# Nanobody variants against a Bacillaceae response regulator

The target is a two-component system response regulator from Bacillaceae, possibly a single domain of it. The site combines a helical surface rich in aromatic side chains with loops carrying acidic, polar and hydrophobic residues.

Target sequence: MYTVVLVDDSWFIRQWLKQILEQTDRYQVIAESSNGREALPIYKKHHPDIVIMDLIMDDLDGFQTLSLMKRLFPDAKVIMCSSLAQPHIIQRCLDLGAKDFIEKPYFEDLTRKLDKVLID

Starting nanobody (VHH, 122 residues): QVQLQESGGGLVQPGGSLRLSCAASGFTDELIFESWVRQAPGEGREWVSRITADGDSTYYADSVKGRFTIARDNVKNTLYLLMDSLKSDDTAVYYCARVNLNRGTGRFNDYWGQGTQVTVSS

In silico complex, binder last:
Amino acid sequence: MYTVVLVDDSWFIRQWLKQILEQTDRYQVIAESSNGREALPIYKKHHPDIVIMDLIMDDLDGFQTLSLMKRLFPDAKVIMCSSLAQPHIIQRCLDLGAKDFIEKPYFEDLTRKLDKVLID
Amino acid sequence: QVQLQESGGGLVQPGGSLRLSCAASGFTDELIFESWVRQAPGEGREWVSRITADGDSTYYADSVKGRFTIARDNVKNTLYLLMDSLKSDDTAVYYCARVNLNRGTGRFNDYWGQGTQVTVSS
Repeated sequence: MYTVVLVDDSWFIRQWLKQILEQTDRYQVIAESSNGREALPIYKKHHPDIVIMDLIMDDLDGFQTLSLMKRLFPDAKVIMCSSLAQPHIIQRCLDLGAKDFIEKPYFEDLTRKLDKVLID
Repeated sequence: QVQLQESGGGLVQPGGSLRLSCAASGFTDELIFESWVRQAPGEGREWVSRITADGDSTYYADSVKGRFTIARDNVKNTLYLLMDSLKSDDTAVYYCARVNLNRGTGRFNDYWGQGTQVTVSS
């Protein structure tokens, strides 16, 4: 059972992601954050196998949060999740250390992408 | 001015039925999906049901599956929750909600109604 932390300011997006993941026998959401600032202490406390992280958030955005998380926790595995799926944005996420990118609200490939990062 | 207005709550006996309505007005950003969420006294929010903007996909929590039906009337711009075989555990304030996308910013916005009380008691 792989552990997941969700970071997204929409309660409904987090509930949707949780439902998809917990319908599998492989993933469990162990904590959630509605903002980037709280994501760092939540990661430290829970040490999840993977983080799914929003890009557009108030205060500390997803680029800043990703950069800080990778600096503080170099082994952190992060998939970015955003409606902003232009190629240069995706590349910037990857350059900052994200393992993959998911365009919300299109979650058909969510579990396949997590499997690729964690199993393959 | 955006508005979500629930109605149709009330007191009902176990085994009874209710239909909740949620009228939406004033929205100009792109609707992605609508939902019903409930909150019992002293509890956290519990997601109940979701319907996509095109109406093609509906989803239900296990606790209500087979008893509740989510539906949308596009002409009236109104969301419904048809509740059958009600139990005391269904007692809660029921909220309708929208999740919209602002294409200009890329941000998903959650909008909530004021809630309508459903009480299932003998």

All structures and shifts in binding described here are computed, with no measurement to confirm them. Residues are numbered sequentially along each chain, not by an antibody scheme. Each variant makes one change to the template, the best design so far, and is compared with it.

## CDR contacts around the aromatic helix

What follows from D to Q at position 110? In CDR3, binder D110 hydrogen-bonds to target S10 and the backbone of W11, and rests against S10 and F12.

Result: Predicted binding is about the same, and the template stays. Q110 makes the same contacts, while binder W47 gains contact with target F12 and W16, and binder Y59 with target Q19. A neutral amide can also form hydrogen bonds, which suggests that the negative charge is dispensable.

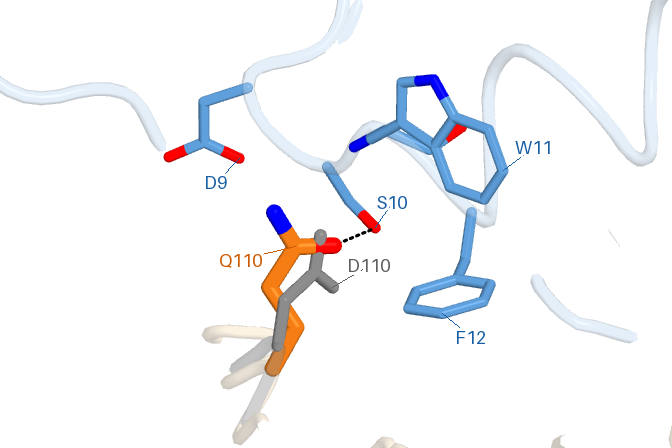
D to Q at binder position 110, with the old side chain in gray, the new one in orange and target D9, S10, W11 and F12 in blue. The close-ups each come from a single predicted structure, whose polar contacts are dashed; the text counts only contacts that most of the models share.

How does R to F at position 50 fare? This CDR2 arginine lies against target W16 and hydrogen-bonds to Q19.

Result: The modelled interface holds level, so R50 remains. F50 still meets target W16 but lacks the hydrogen bond. Binder W47 trades target Q19 for F12 and W16, and binder Y59 picks up Q19, which may offset the loss.

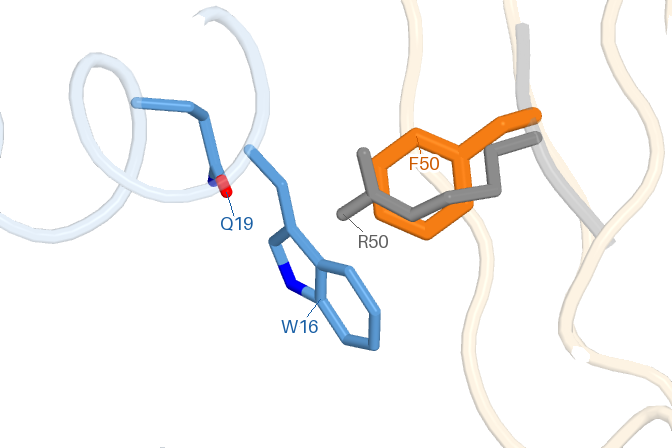
R to F at binder position 50, beside target W16 and Q19.

What does D to F at position 110 do? The template's aspartate touches target S10 and F12 and hydrogen-bonds to S10 and the W11 backbone.

Result: A large loss is predicted, and the change is dropped. The model cannot place this binder reliably, so there are no new contacts to read. A phenyl ring cannot replace the hydrogen bonds and is probably too bulky for this spot at the start of the helix.

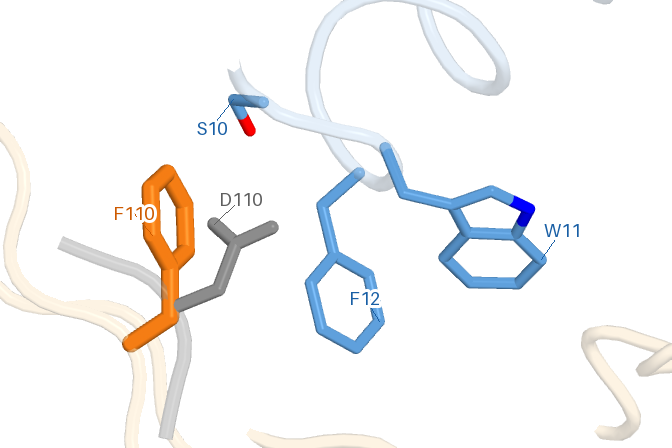
D to F at binder position 110, with target S10, W11 and F12.

What happens with S to Y at position 35? This small CDR1 residue sits against target F12.

Result: The variant is far less likely to bind, by the model, and S35 stays. No dependable bound arrangement emerges. Target F12 is already surrounded by binder residues, including F33, V37, A97, V99 and W112, so there is probably no room for a tyrosine.

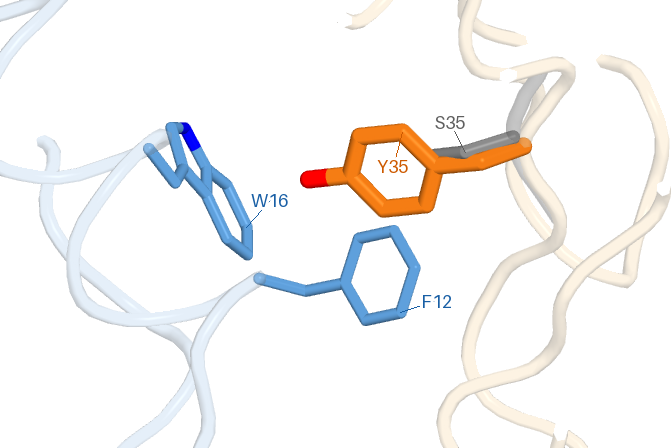
S to Y at binder position 35, near target F12 and W16.

## CDR3 and CDR2 on either side of the helix

Does N to T at position 109 make a difference? Binder N109, in CDR3, has no lasting contact with the target.

Result: The modelled interface improves, and this variant becomes the template. T109 makes no steady contact either, but binder L101 now reaches target S83. Threonine may favor a useful CDR3 shape between binder F108 and D110, though the contacts alone do not establish a cause.

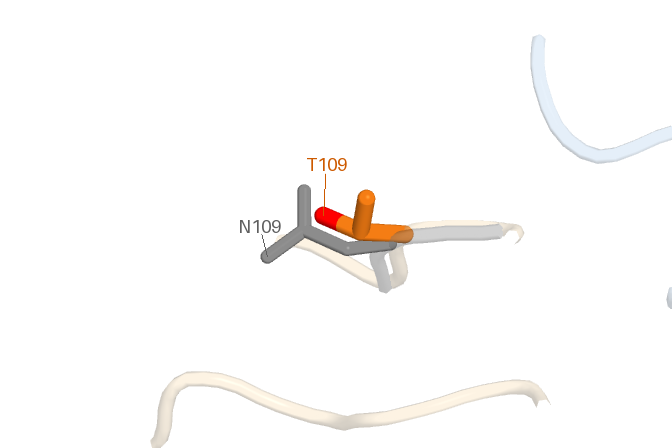
N to T at binder position 109, with no target residue near enough to draw.

What comes of R to I at position 50? The binder's arginine leans on target W16 and forms a hydrogen bond with Q19.

Result: The change is predicted to diminish binding greatly and is set aside. I50 has no stable hold on the target, and no new contacts appear nearby. Since phenylalanine is tolerated, the lost charge and hydrogen bond are unlikely to be the whole reason. Isoleucine's short shape, branched close to the backbone, may fit poorly.

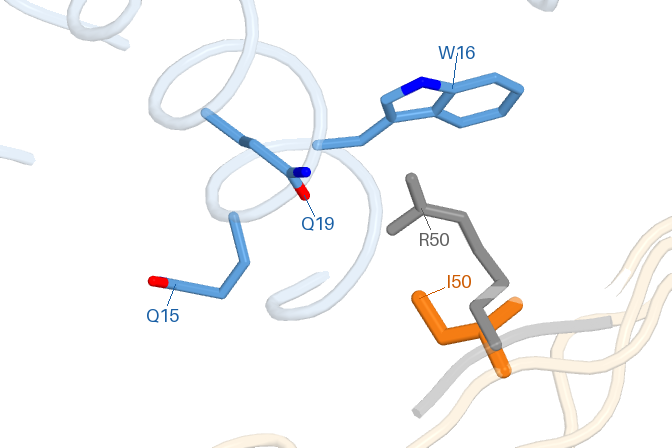
R to I at binder position 50, with target Q15, W16 and Q19.

## CDR3 along the target's loops

How does the interface respond to L to S at position 101? In the template, this CDR3 leucine touches target S83.

Result: There is little predicted difference, and L101 is retained. S101 loses steady contact with the target, while binder W47 gains target F12 and W16, and binder Y59 gains Q19. The leucine's contact seems minor or replaceable, making it a doubtful explanation for the gain with T109.

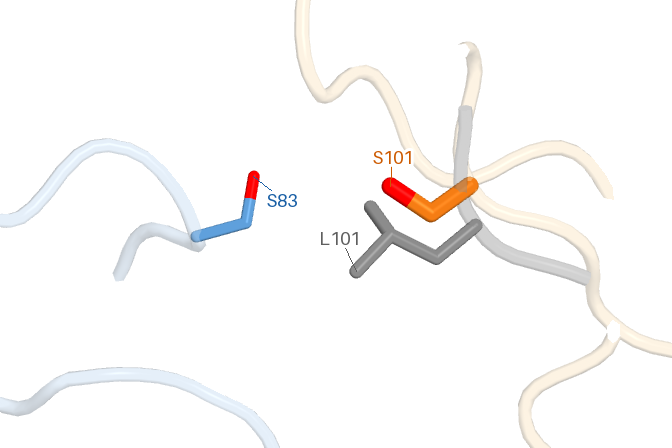
L to S at binder position 101, next to target S83.

What is the effect of G to Q at position 106? The backbone of this CDR3 glycine hydrogen-bonds to target S83.

Result: The modelled interface deteriorates, so glycine stays. Q106 keeps the backbone bond, adds a side-chain hydrogen bond to S83 and touches target L84, while binder L101 leaves S83. The added contacts do not explain the decline. Glycine may permit a backbone shape that strains a larger residue.

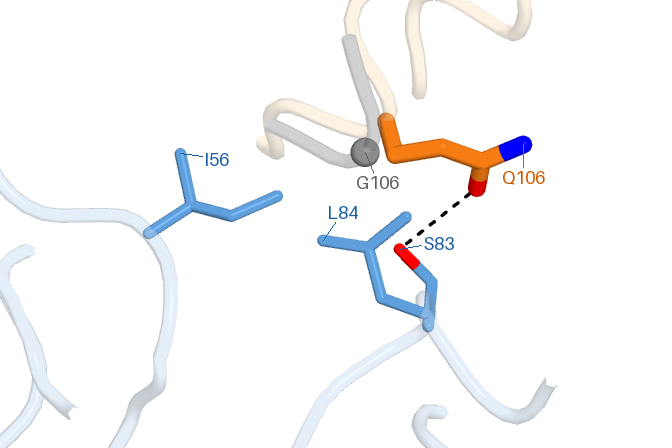
G to Q at binder position 106, with target I56, S83 and L84.

Where does R to L at position 107 lead? This CDR3 arginine forms salt bridges with target D9 and D58 and lies along I56.

Result: It leads to a large predicted loss, and the template keeps R107. L107 only grazes target D9, I56 and S83. Binder W47 gains target F12 and W16, while binder R50 loses W16. The likely cause is that a shorter, uncharged side chain leaves the target's aspartates without their positive partner.

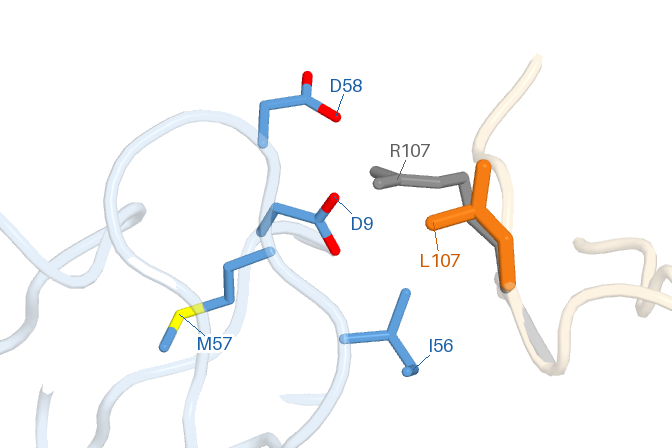
R to L at binder position 107, among target D9, I56, M57 and D58.

## The helix from S10 to Q19

How does D to E at position 110 turn out? Binder D110 sits against target S10 and F12, with hydrogen bonds to S10 and the W11 backbone.

Result: By the model, this variant is much less likely to bind, and it is not kept. E110 preserves those contacts and adds a hydrogen bond to the target F12 backbone, while binder W47 loses target Q15. These shifts hardly account for so large a drop. Glutamine has similar length and aspartate the same charge, so the combination may be at fault, perhaps by carrying the charge into an unfavorable position.

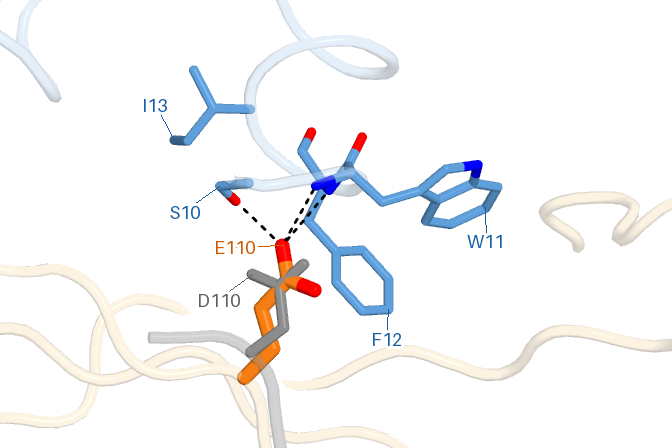
D to E at binder position 110, with target S10, W11, F12 and I13.

What about F to V at position 33? This CDR1 ring contacts both F12 and W16 of the target.

Result: Neither a clear gain nor a clear loss is predicted, and F33 remains. V33 keeps W16 but no longer reaches F12. Binder W47 gains both target rings and binder Y59 meets target Q19, possibly compensating for the smaller side chain.

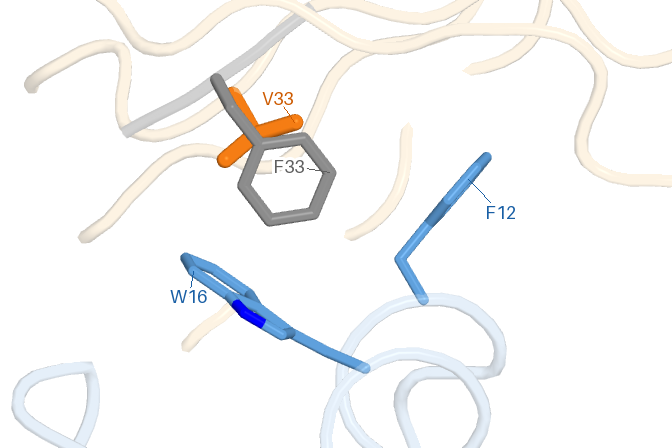
F to V at binder position 33, beside target F12 and W16.

What does D to F at position 110 do in a template that now carries T109? The aspartate still bonds to target S10 and the W11 backbone, and touches S10 and F12.

Result: The modelled interface again deteriorates sharply, and D110 stays. As before, no trustworthy placement of the binder is found. The neighboring threonine apparently does nothing to accommodate a large nonpolar ring.

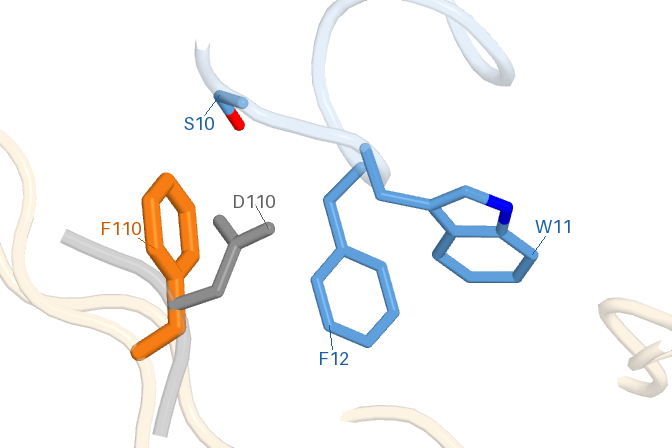
D to F at binder position 110, shown with target S10, W11 and F12.

How does R to M at position 50 compare? The template's arginine contacts target W16 and hydrogen-bonds to Q19.

Result: The variant is about as likely to bind, by the model, and the template is unchanged. M50 only brushes W16. As with phenylalanine, binder W47 shifts from target Q19 to F12 and W16, and binder Y59 meets Q19. Methionine and phenylalanine both lack isoleucine's branch near the backbone, which may allow this rearrangement.

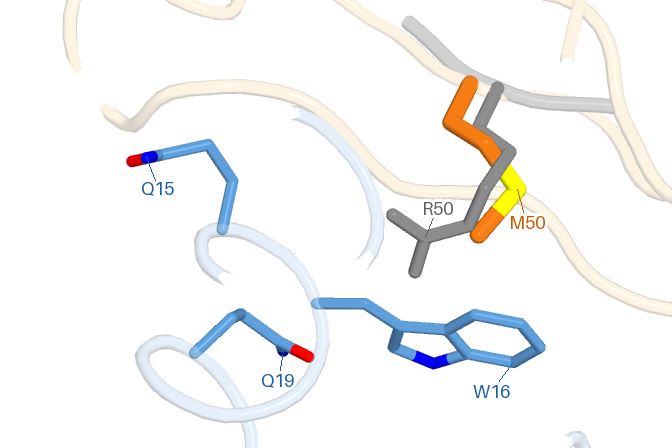
R to M at binder position 50, near target Q15, W16 and Q19.

## The CDR2 edge and the hydrophobic center

What follows from T to S at position 52? This CDR2 threonine has no persistent contact with the target.

Result: The change is predicted to boost binding and joins T109 in the template. S52 makes no steady contact itself. Binder W47 gains target F12 and W16, binder D110 bonds to the F12 backbone, and binder R50 leaves W16. Removing a methyl group may let nearby residues settle, but the same W47 contacts also appear in variants with no predicted gain, so the cause is uncertain.

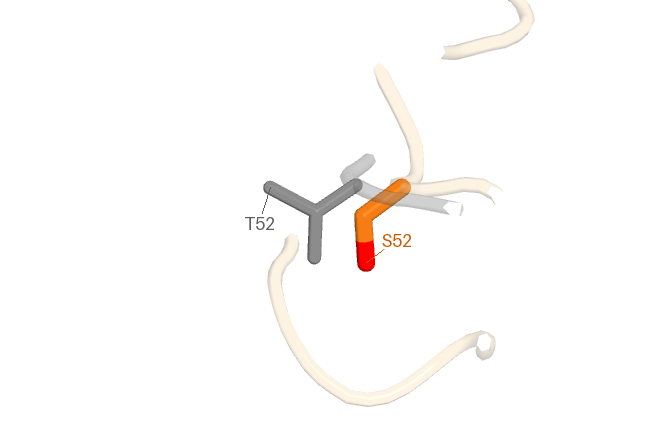
T to S at binder position 52, with no target residue close enough to show.

What happens with F to M at position 108? The CDR3 phenylalanine nestles among target I13, S83, K104 and P105.

Result: Predicted binding hardly moves, and F108 is kept. M108 retains only target I13 and K104, and binder D110 loses its bond to the target F12 backbone. A flexible hydrophobic side chain seems to fill enough of this space to stand in for the ring.

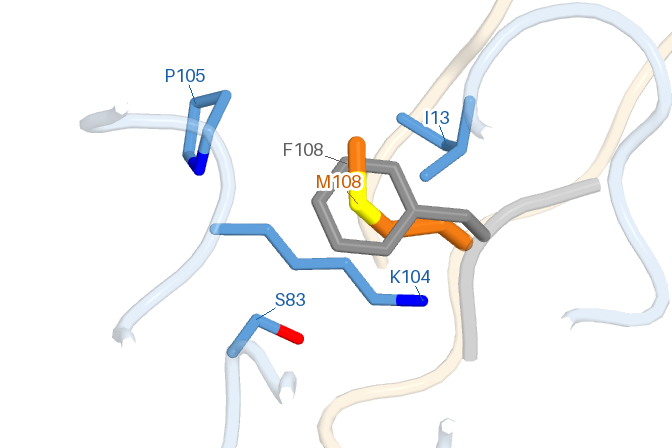
F to M at binder position 108, with target I13, S83, K104 and P105.

Does V to L at position 99 matter? Binder V99, in CDR3, rests against target F12.

Result: A gain is predicted, and L99 enters the template. Leucine keeps F12 and also reaches target I13. Its extra carbon probably fills hydrophobic space that valine leaves open, burying more of the helix surface.

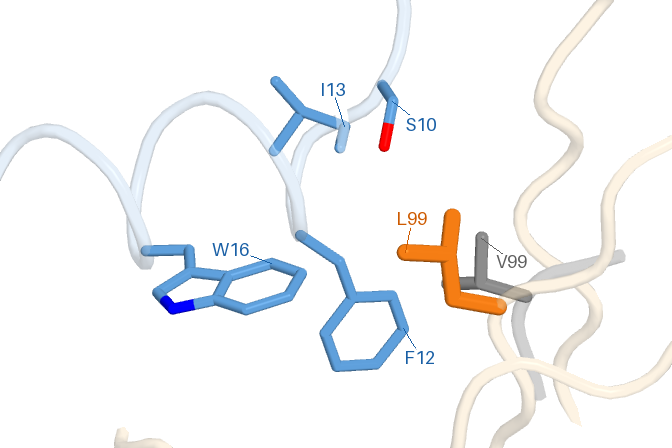
V to L at binder position 99, with target S10, F12, I13 and W16.

How does F to L at position 33 fare? The binder's phenylalanine lies against target F12 and W16.

Result: The modelled interface is essentially as good as before, and F33 stays. L33 touches only W16, and binder D110 loses its bond to the target F12 backbone. Together with the valine variant, this suggests that a hydrophobic contact with W16 is enough here.

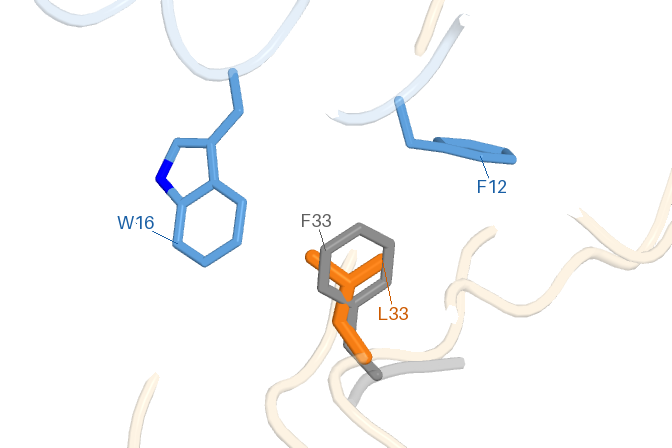
F to L at binder position 33, next to target F12 and W16.

## The whole interface

The best design carries T to S at position 52, V to L at position 99 and N to T at position 109. By the model, it is far more likely to bind than the starting nanobody, and its interface is predicted with confidence.

Final sequence: QVQLQESGGGLVQPGGSLRLSCAASGFTDELIFESWVRQAPGEGREWVSRISADGDSTYYADSVKGRFTIARDNVKNTLYLLMDSLKSDDTAVYYCARLNLNRGTGRFTDYWGQGTQVTVSS

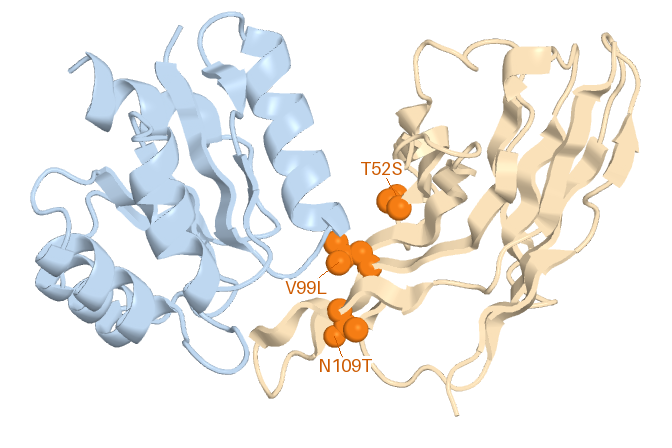
The whole final complex, with the target in pale blue, the binder in pale orange and the side chains that differ from the start as orange spheres.

## What this target wants from a binder

The predictions favor a close hydrophobic fit around target W11, F12, I13 and W16. Binder framework residues V37, R45, W47 and W112 supply much of this surface, though none is varied here. Leucine is preferred to valine at binder position 99, where it reaches target I13, while small serine is strongly preferred to tyrosine at position 35.

Beside that patch, the predictions favor specific polar partners. Binder position 107 is best served by arginine, facing target D9 and D58. Position 110 suits aspartate or glutamine, hydrogen-bonded to target S10 and the start of the helix. Glycine is favored at position 106, where the binder's backbone meets target S83.

Other binder positions allow more choice: phenylalanine, valine or leucine at 33, phenylalanine or methionine at 108, and arginine, phenylalanine or methionine at 50. Serine at 52 and threonine at 109 are favored without steady target contacts, so supporting residues deserve attention too. The choices to avoid, by the model, are tyrosine at 35, isoleucine at 50, leucine at 107, phenylalanine or glutamate at 110 and, less severely, glutamine at 106.